Client: The target is a C40 family peptidase from Paenibacillus: MKSLGTPYEYGSSRSSTATFDCSDFVRQAYKDALGLTLPADSRQQGDYIKDNGTAVYSIDSLKRGDLVFFMSYKGSSAKSYQGIDKQKQRITHVAIYLGNGQLLHTYSKESGGVIVDQLDGAWVHRFMFGGSVLK

The starting nanobody, numbered sequentially, is: QVQLQESGGGLVQPGGSLRLSCAASGLTSSWLLMSWYRQAPGKERELVATTVSVGSGTQYADSVKGRFTISRDNAKNTVSLQMNSLKPEDTAVYYCNLDGLRGGLLDEYWGQGTQVTVSS

Predicted starting complex, target first:
Amino acid sequence: MKSLGTPYEYGSSRSSTATFDCSDFVRQAYKDALGLTLPADSRQQGDYIKDNGTAVYSIDSLKRGDLVFFMSYKGSSAKSYQGIDKQKQRITHVAIYLGNGQLLHTYSKESGGVIVDQLDGAWVHRFMFGGSVLK
Amino acid sequence: QVQLQESGGGLVQPGGSLRLSCAASGLTSSWLLMSWYRQAPGKERELVATTVSVGSGTQYADSVKGRFTISRDNAKNTVSLQMNSLKPEDTAVYYCNLDGLRGGLLDEYWGQGTQVTVSS
């Protein structure tokens, strides 16, 4: 298996030193593709999806093009997230869902910019919700 | 309608180089992700290289790292694949693939393919 995403730890060590952080990438992608201007940061983008009424709270309900929102990294295993009410957590990351368990996003300059990752490992545990930009 | 046109395939000797090009037409909006895939006779289609339209970012199959370079020209909606140090095992039909956002949906498009043959 070659290009699985970087080890789980990568998501927790994200540094916003690149020209694009995760929310900047998503915002620019939708502006370029559709002329649609999303809110400036991932928290406001999450609120936008919820206000649209398009939020889904299961990975199996995600559709290609959906935004996907994640809480902070707390460890690689499910045990690290035990007892957490995910919907009360702060959104710290956003990606575009490509389908088939794939995410398109950027989360550090060490990642070399925008990359395709698998929605697995810590990302599954960090998953809060996702949804369509369109109602 | 979105259409992808590949070009640049051909016959080349081992150690040689080719540059593939894929031009997208009929786009009503920017593309999000463009990739090269290849399929050798009797084998599954495999991802070769991917680039994004926004920001920077490239990914390569391990079998081509250091030999192939994907590049983009967003003004022309074109993606190129520079293939150096070609080997007989690189022989395949190379396909261009595009993911584009349209109406909040992510649509996928494929080109017709271009043949690359590496043989003495």

Consultant: The structures and binding changes all come from computational predictions, not measurements.

Client: What does L105G do in the first trial?

Consultant: It is predicted to improve binding, and becomes the reference. In CDR3, both leucine and glycine only graze the target's R64, but the binder's neighboring L106 gains a backbone-to-backbone hydrogen bond with it. Glycine's flexibility may let the loop settle there.

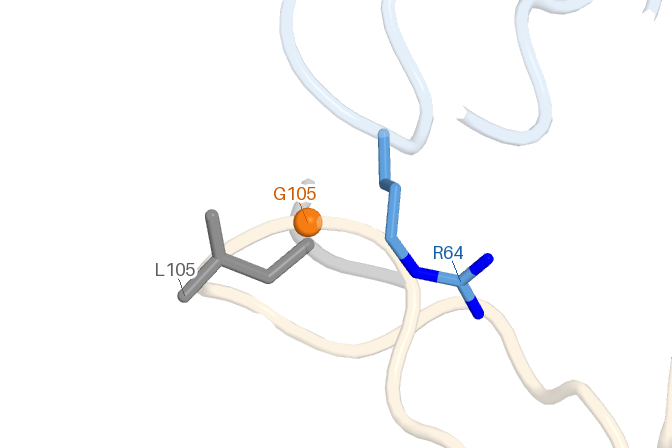
L105G near the target's R64, with the old side chain gray, the new one orange and target residues blue. Each close-up shows one of several predicted models, with close polar atoms joined by dashes; the text follows the consensus of the predictions, so the two can differ.

Client: What about E108D?

Consultant: Predicted affinity falls. This CDR3 glutamate hardly reaches the target's R64, whereas aspartate forms a salt bridge with it. That added charge pair leaves the decline unexplained.

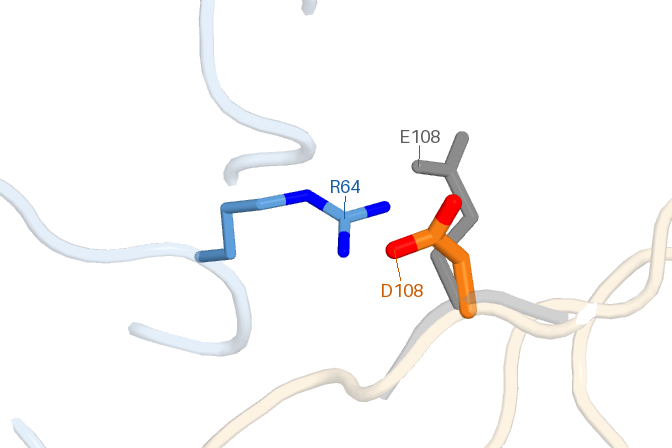
E108D beside the target's R64.

Client: And D99L?

Consultant: It scores level with the reference, which stays. This CDR3 position gives up its salt bridge to the target's R64, and leucine just brushes R64 and L98. The binder's L106 loses its hydrogen bonds to R64, and L32 leaves the target's I96. However, the binder's E108 now pairs with R64, which may compensate.

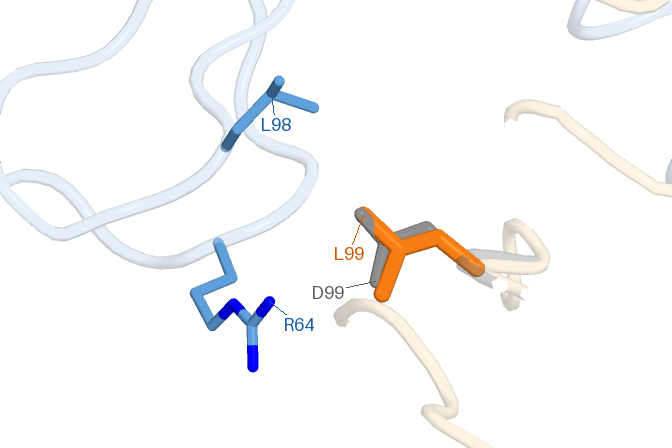
D99L with the target's R64 and L98.

Client: How does S29D fare?

Consultant: It is computed to be unfavorable. In CDR1, serine hydrogen-bonds to the backbone of the target's A33. Aspartate keeps the contact without the bond, and the binder's S30 loses its hydrogen bond to the target's D32. A negative charge so near D32 may be unwelcome.

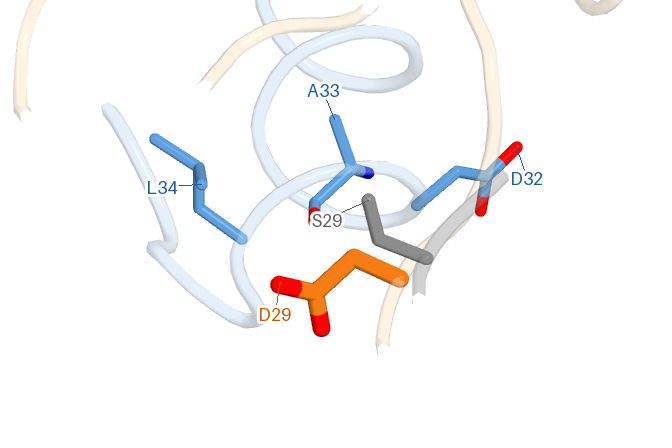
S29D by the target's D32, A33 and L34.

Client: What happens with L32M?

Consultant: Predicted affinity falls sharply. This CDR1 leucine rests against the target's strand residues I96 and L104. Methionine keeps I96 but trades L104 for the helical A29, while the binder's L101 picks up the target's L34. Both side chains are hydrophobic, so leucine's branched shape probably matters.

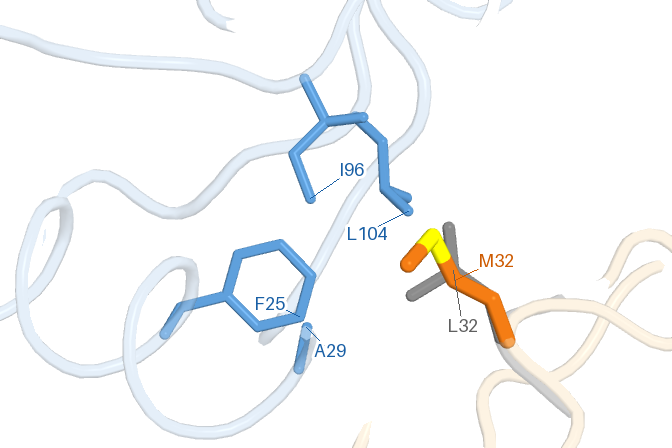
L32M among the target's F25, A29, I96 and L104.

Client: And G57I?

Consultant: It is predicted to destabilize the complex greatly. The CDR2 glycine skims the target's V114. Isoleucine presses against G113 and V114, and the binder moves. Its S56 loses a backbone hydrogen bond with V114, S29 loses its bond to A33, and Q59 loses side-chain contact with V116. There seems to be too little room for a branched residue.

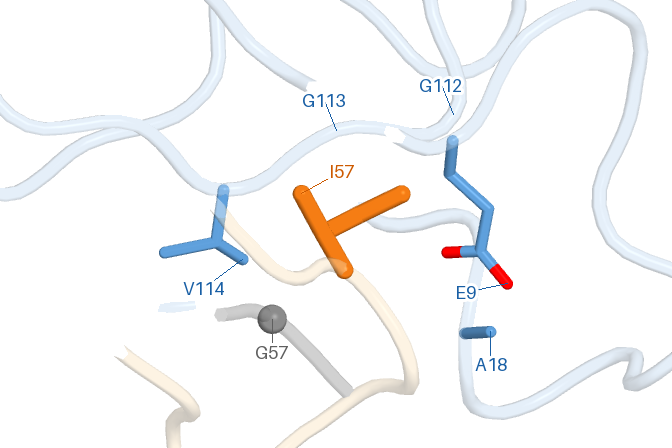
G57I near the target's G113 and V114.

Client: What comes of L33D+V52T?

Consultant: The pair scores far below the reference. L33 in CDR1 had covered the target's L98 and L104, and V52 in CDR2 had met V114. The variant cannot be placed reliably, so its contacts are unknown. Putting charge and polarity against hydrophobic residues is plausibly costly, though neither substitution can be singled out.

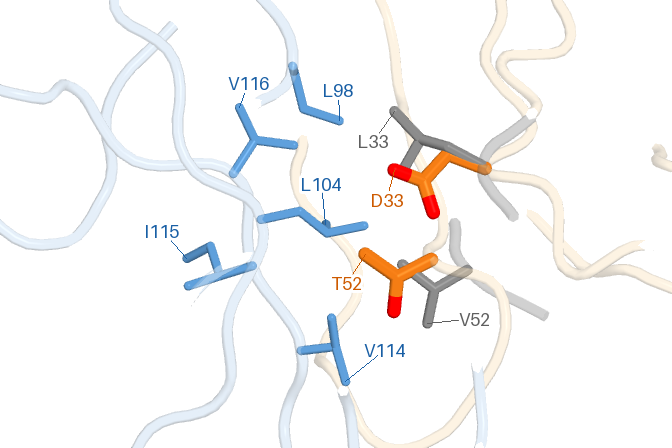
L33D+V52T laid onto the earlier design's pose, with the target's L98, L104 and V114.

Client: How about L33I+L106F?

Consultant: Together they are predicted to impair binding severely. Isoleucine retains the target's L98 and L104. At 106, phenylalanine stays against R64 but swaps L98 for G65 and I96, and the backbone hydrogen bonds to R64 disappear. The binder's L32 also loses I96. The ring may crowd its neighbor, but the substitutions are not tested separately.

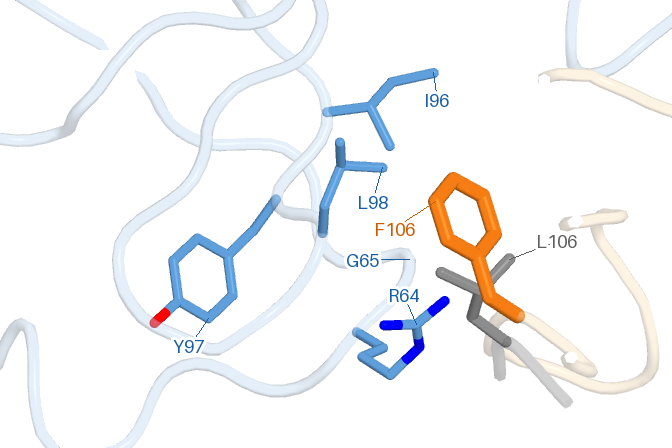
L106F with the target's R64, G65, I96 and L98.

Client: What does E108Y do?

Consultant: It is computed to be unfavorable. Tyrosine lies against the target's R64, which glutamate scarcely touches, while the binder's S29 loses its hydrogen bond to A33. As with aspartate, closer contact with R64 from this position brings no benefit.

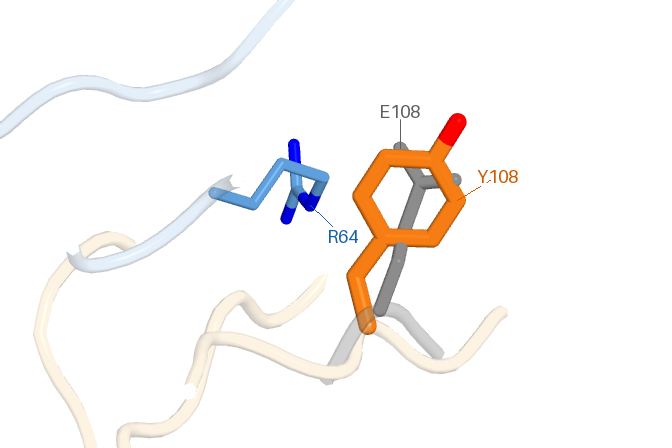
E108Y next to the target's R64.

Client: And R102T+G103R?

Consultant: Predicted affinity rises, and both CDR3 substitutions enter the reference. Position 102 only grazes the target's L34 either way. At 103, glycine had slight contact with L34 and L134, whereas arginine leans on L134, perhaps through the hydrocarbon part of its side chain. That could explain the gain, though the credit belongs to the pair.

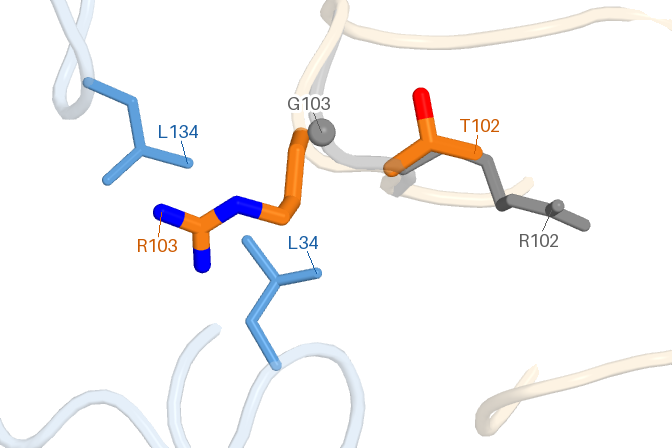
R102T+G103R near the target's L34 and L134.

Client: What about S29G?

Consultant: It is predicted to stabilize the complex, and is carried forward. Glycine surrenders serine's hydrogen bond to the target's A33 and only brushes D32 and A33, but the binder's S30 gains a backbone-to-backbone bond with D32. Since aspartate at 29 costs S30 a bond, this position may matter mostly for how it seats its neighbor.

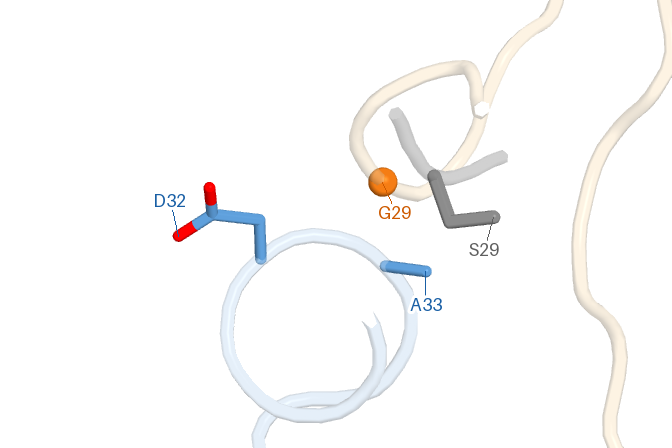
S29G beside the target's D32 and A33.

Client: How does G55P+L101F turn out?

Consultant: Predicted affinity drops steeply. In CDR2, glycine lightly touches the target's F20, whereas proline meets F25 and V114. In CDR3, phenylalanine keeps Y30 and A33 but exchanges A29 for L34. The binder repositions: its L106 gains G65, but S30 loses D32 and L33 loses V116. Proline's rigidity, the ring's bulk or both could be responsible.

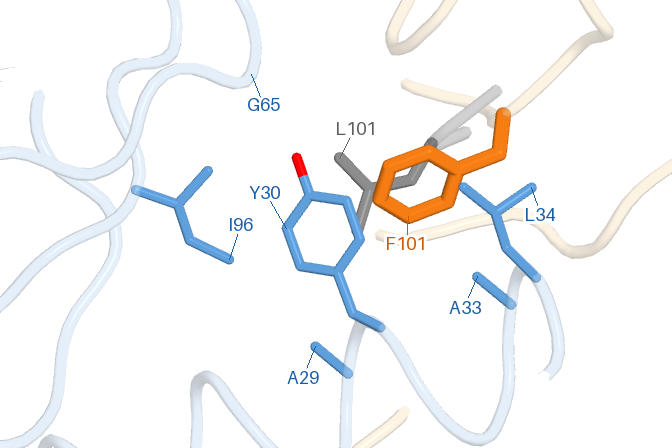
L101F with the target's A29, Y30, A33 and L34.

Client: And Q59L?

Consultant: Predicted binding is essentially unchanged, so the reference stands. This CDR2 glutamine lies along the target's I115 and V116 and hydrogen-bonds to V116's backbone. Leucine contacts L4 instead. The binder's T50 gains the target's M1, while L33 loses V116. New contacts near the target's N-terminus may offset those lost on the strand.

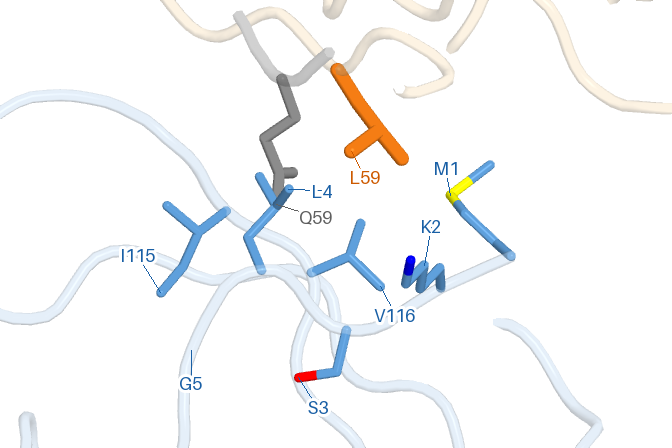
Q59L with the target's M1, L4, I115 and V116.

Client: What is the result of L32F+R103S?

Consultant: It is computed to be strongly unfavorable. Phenylalanine keeps the target's I96 but leaves L104 for A29, Y30 and A33. Serine loses arginine's hold on L134 and finds no lasting partner. The binder is displaced, and its backbone-to-backbone bonds from S56 to V114 and from L106 to R64 break. The departure from L104 echoes L32M, but R103S may contribute too.

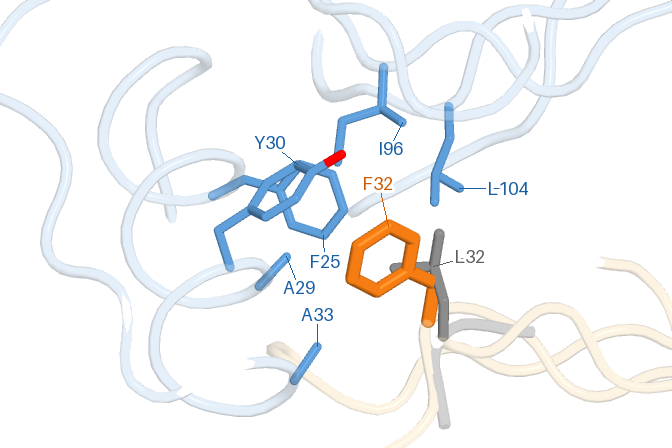
L32F among the target's A29, Y30, A33, I96 and L104.

Client: What about V52P?

Consultant: It scores about the same as the reference and is not adopted. Proline meets the target's V114 as valine does, although the binder's V54 loses A29. A compact nonpolar side chain seems sufficient here.

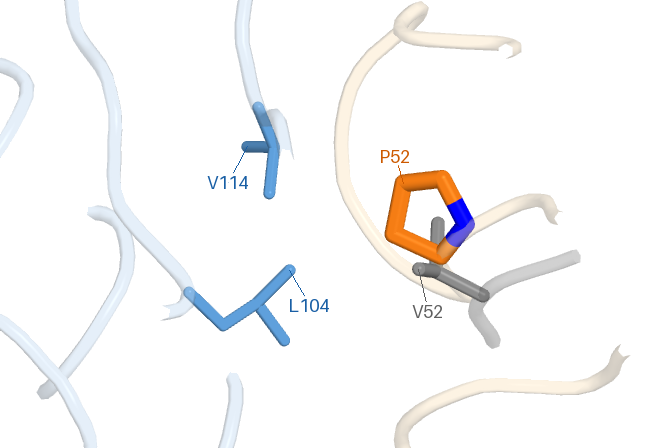
V52P by the target's L104 and V114.

Client: And D99Y?

Consultant: It is predicted to impair binding. Tyrosine replaces the salt bridge with packing against the target's R64 and L98, and the binder's E108 again takes over the charge pairing. This time the binder moves: its S30 leaves D32 for A33, L33 loses L104, and L106 gains G65. Since leucine is tolerated, the ring's bulk is a likelier cause than the missing charge.

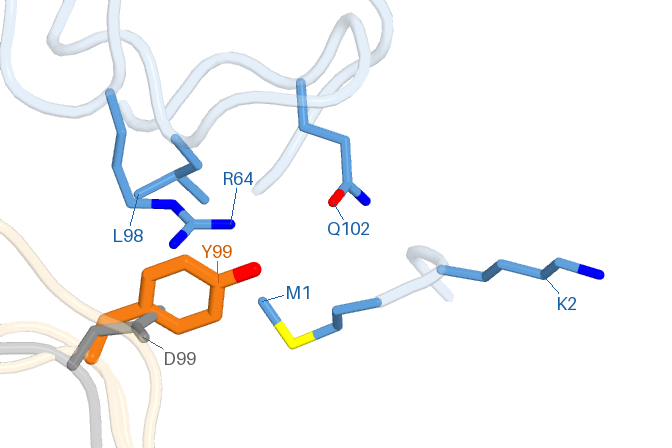
D99Y with the target's R64 and L98.

Client: Which design is best overall?

Consultant: The one carrying S29G+R102T+G103R+L105G. It scores far above the start, with a confidently predicted interface: QVQLQESGGGLVQPGGSLRLSCAASGLTGSWLLMSWYRQAPGKERELVATTVSVGSGTQYADSVKGRFTISRDNAKNTVSLQMNSLKPEDTAVYYCNLDGLTRGGLDEYWGQGTQVTVSS

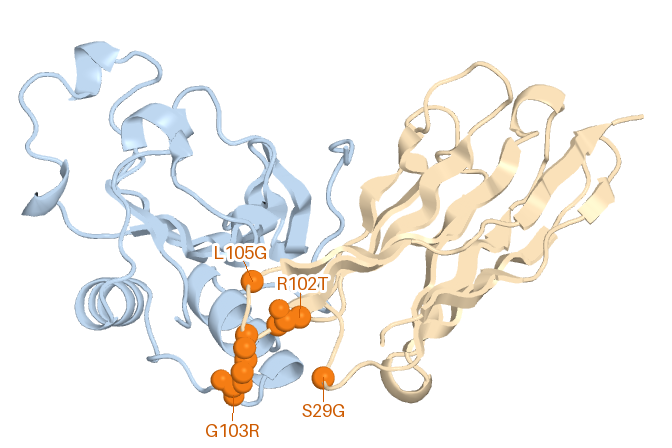
The whole final complex, target pale blue and binder pale orange, with side chains that differ from the start as orange spheres.

Client: So what does this target want from a binder?

Consultant: The predictions favor closely fitted aliphatic side chains on its hydrophobic surface. The binder's L32 covers the target's I96 and L104, L33 meets L104 and V116, and L106 meets R64 and L98. V54 and L101 lie against the helical patch around A29, and valine or proline at 52 meets V114. Leucine at 32 has the clearest support, as the other leucines here change only in pairs.

Backbone hydrogen bonds surround this core, from the binder's S30 to D32, S56 to V114 and L106 to R64. Glycines at 29 and 105 appear to help those bonds form, and glycine at 57 leaves room. T102 with R103 is favored, with the arginine reaching the target's L134. D99 pairs with R64 and Q59 bonds to V116, but either can become leucine with little predicted change.

The predictions argue against aspartate at 29, methionine at 32, isoleucine at 57, tyrosine at 99, and aspartate or tyrosine at 108. Less directly, they discourage polar residues at 33 and 52 together, and aromatic rings in place of the core leucines. Added contacts tend not to help when they displace the binder or cost it backbone hydrogen bonds.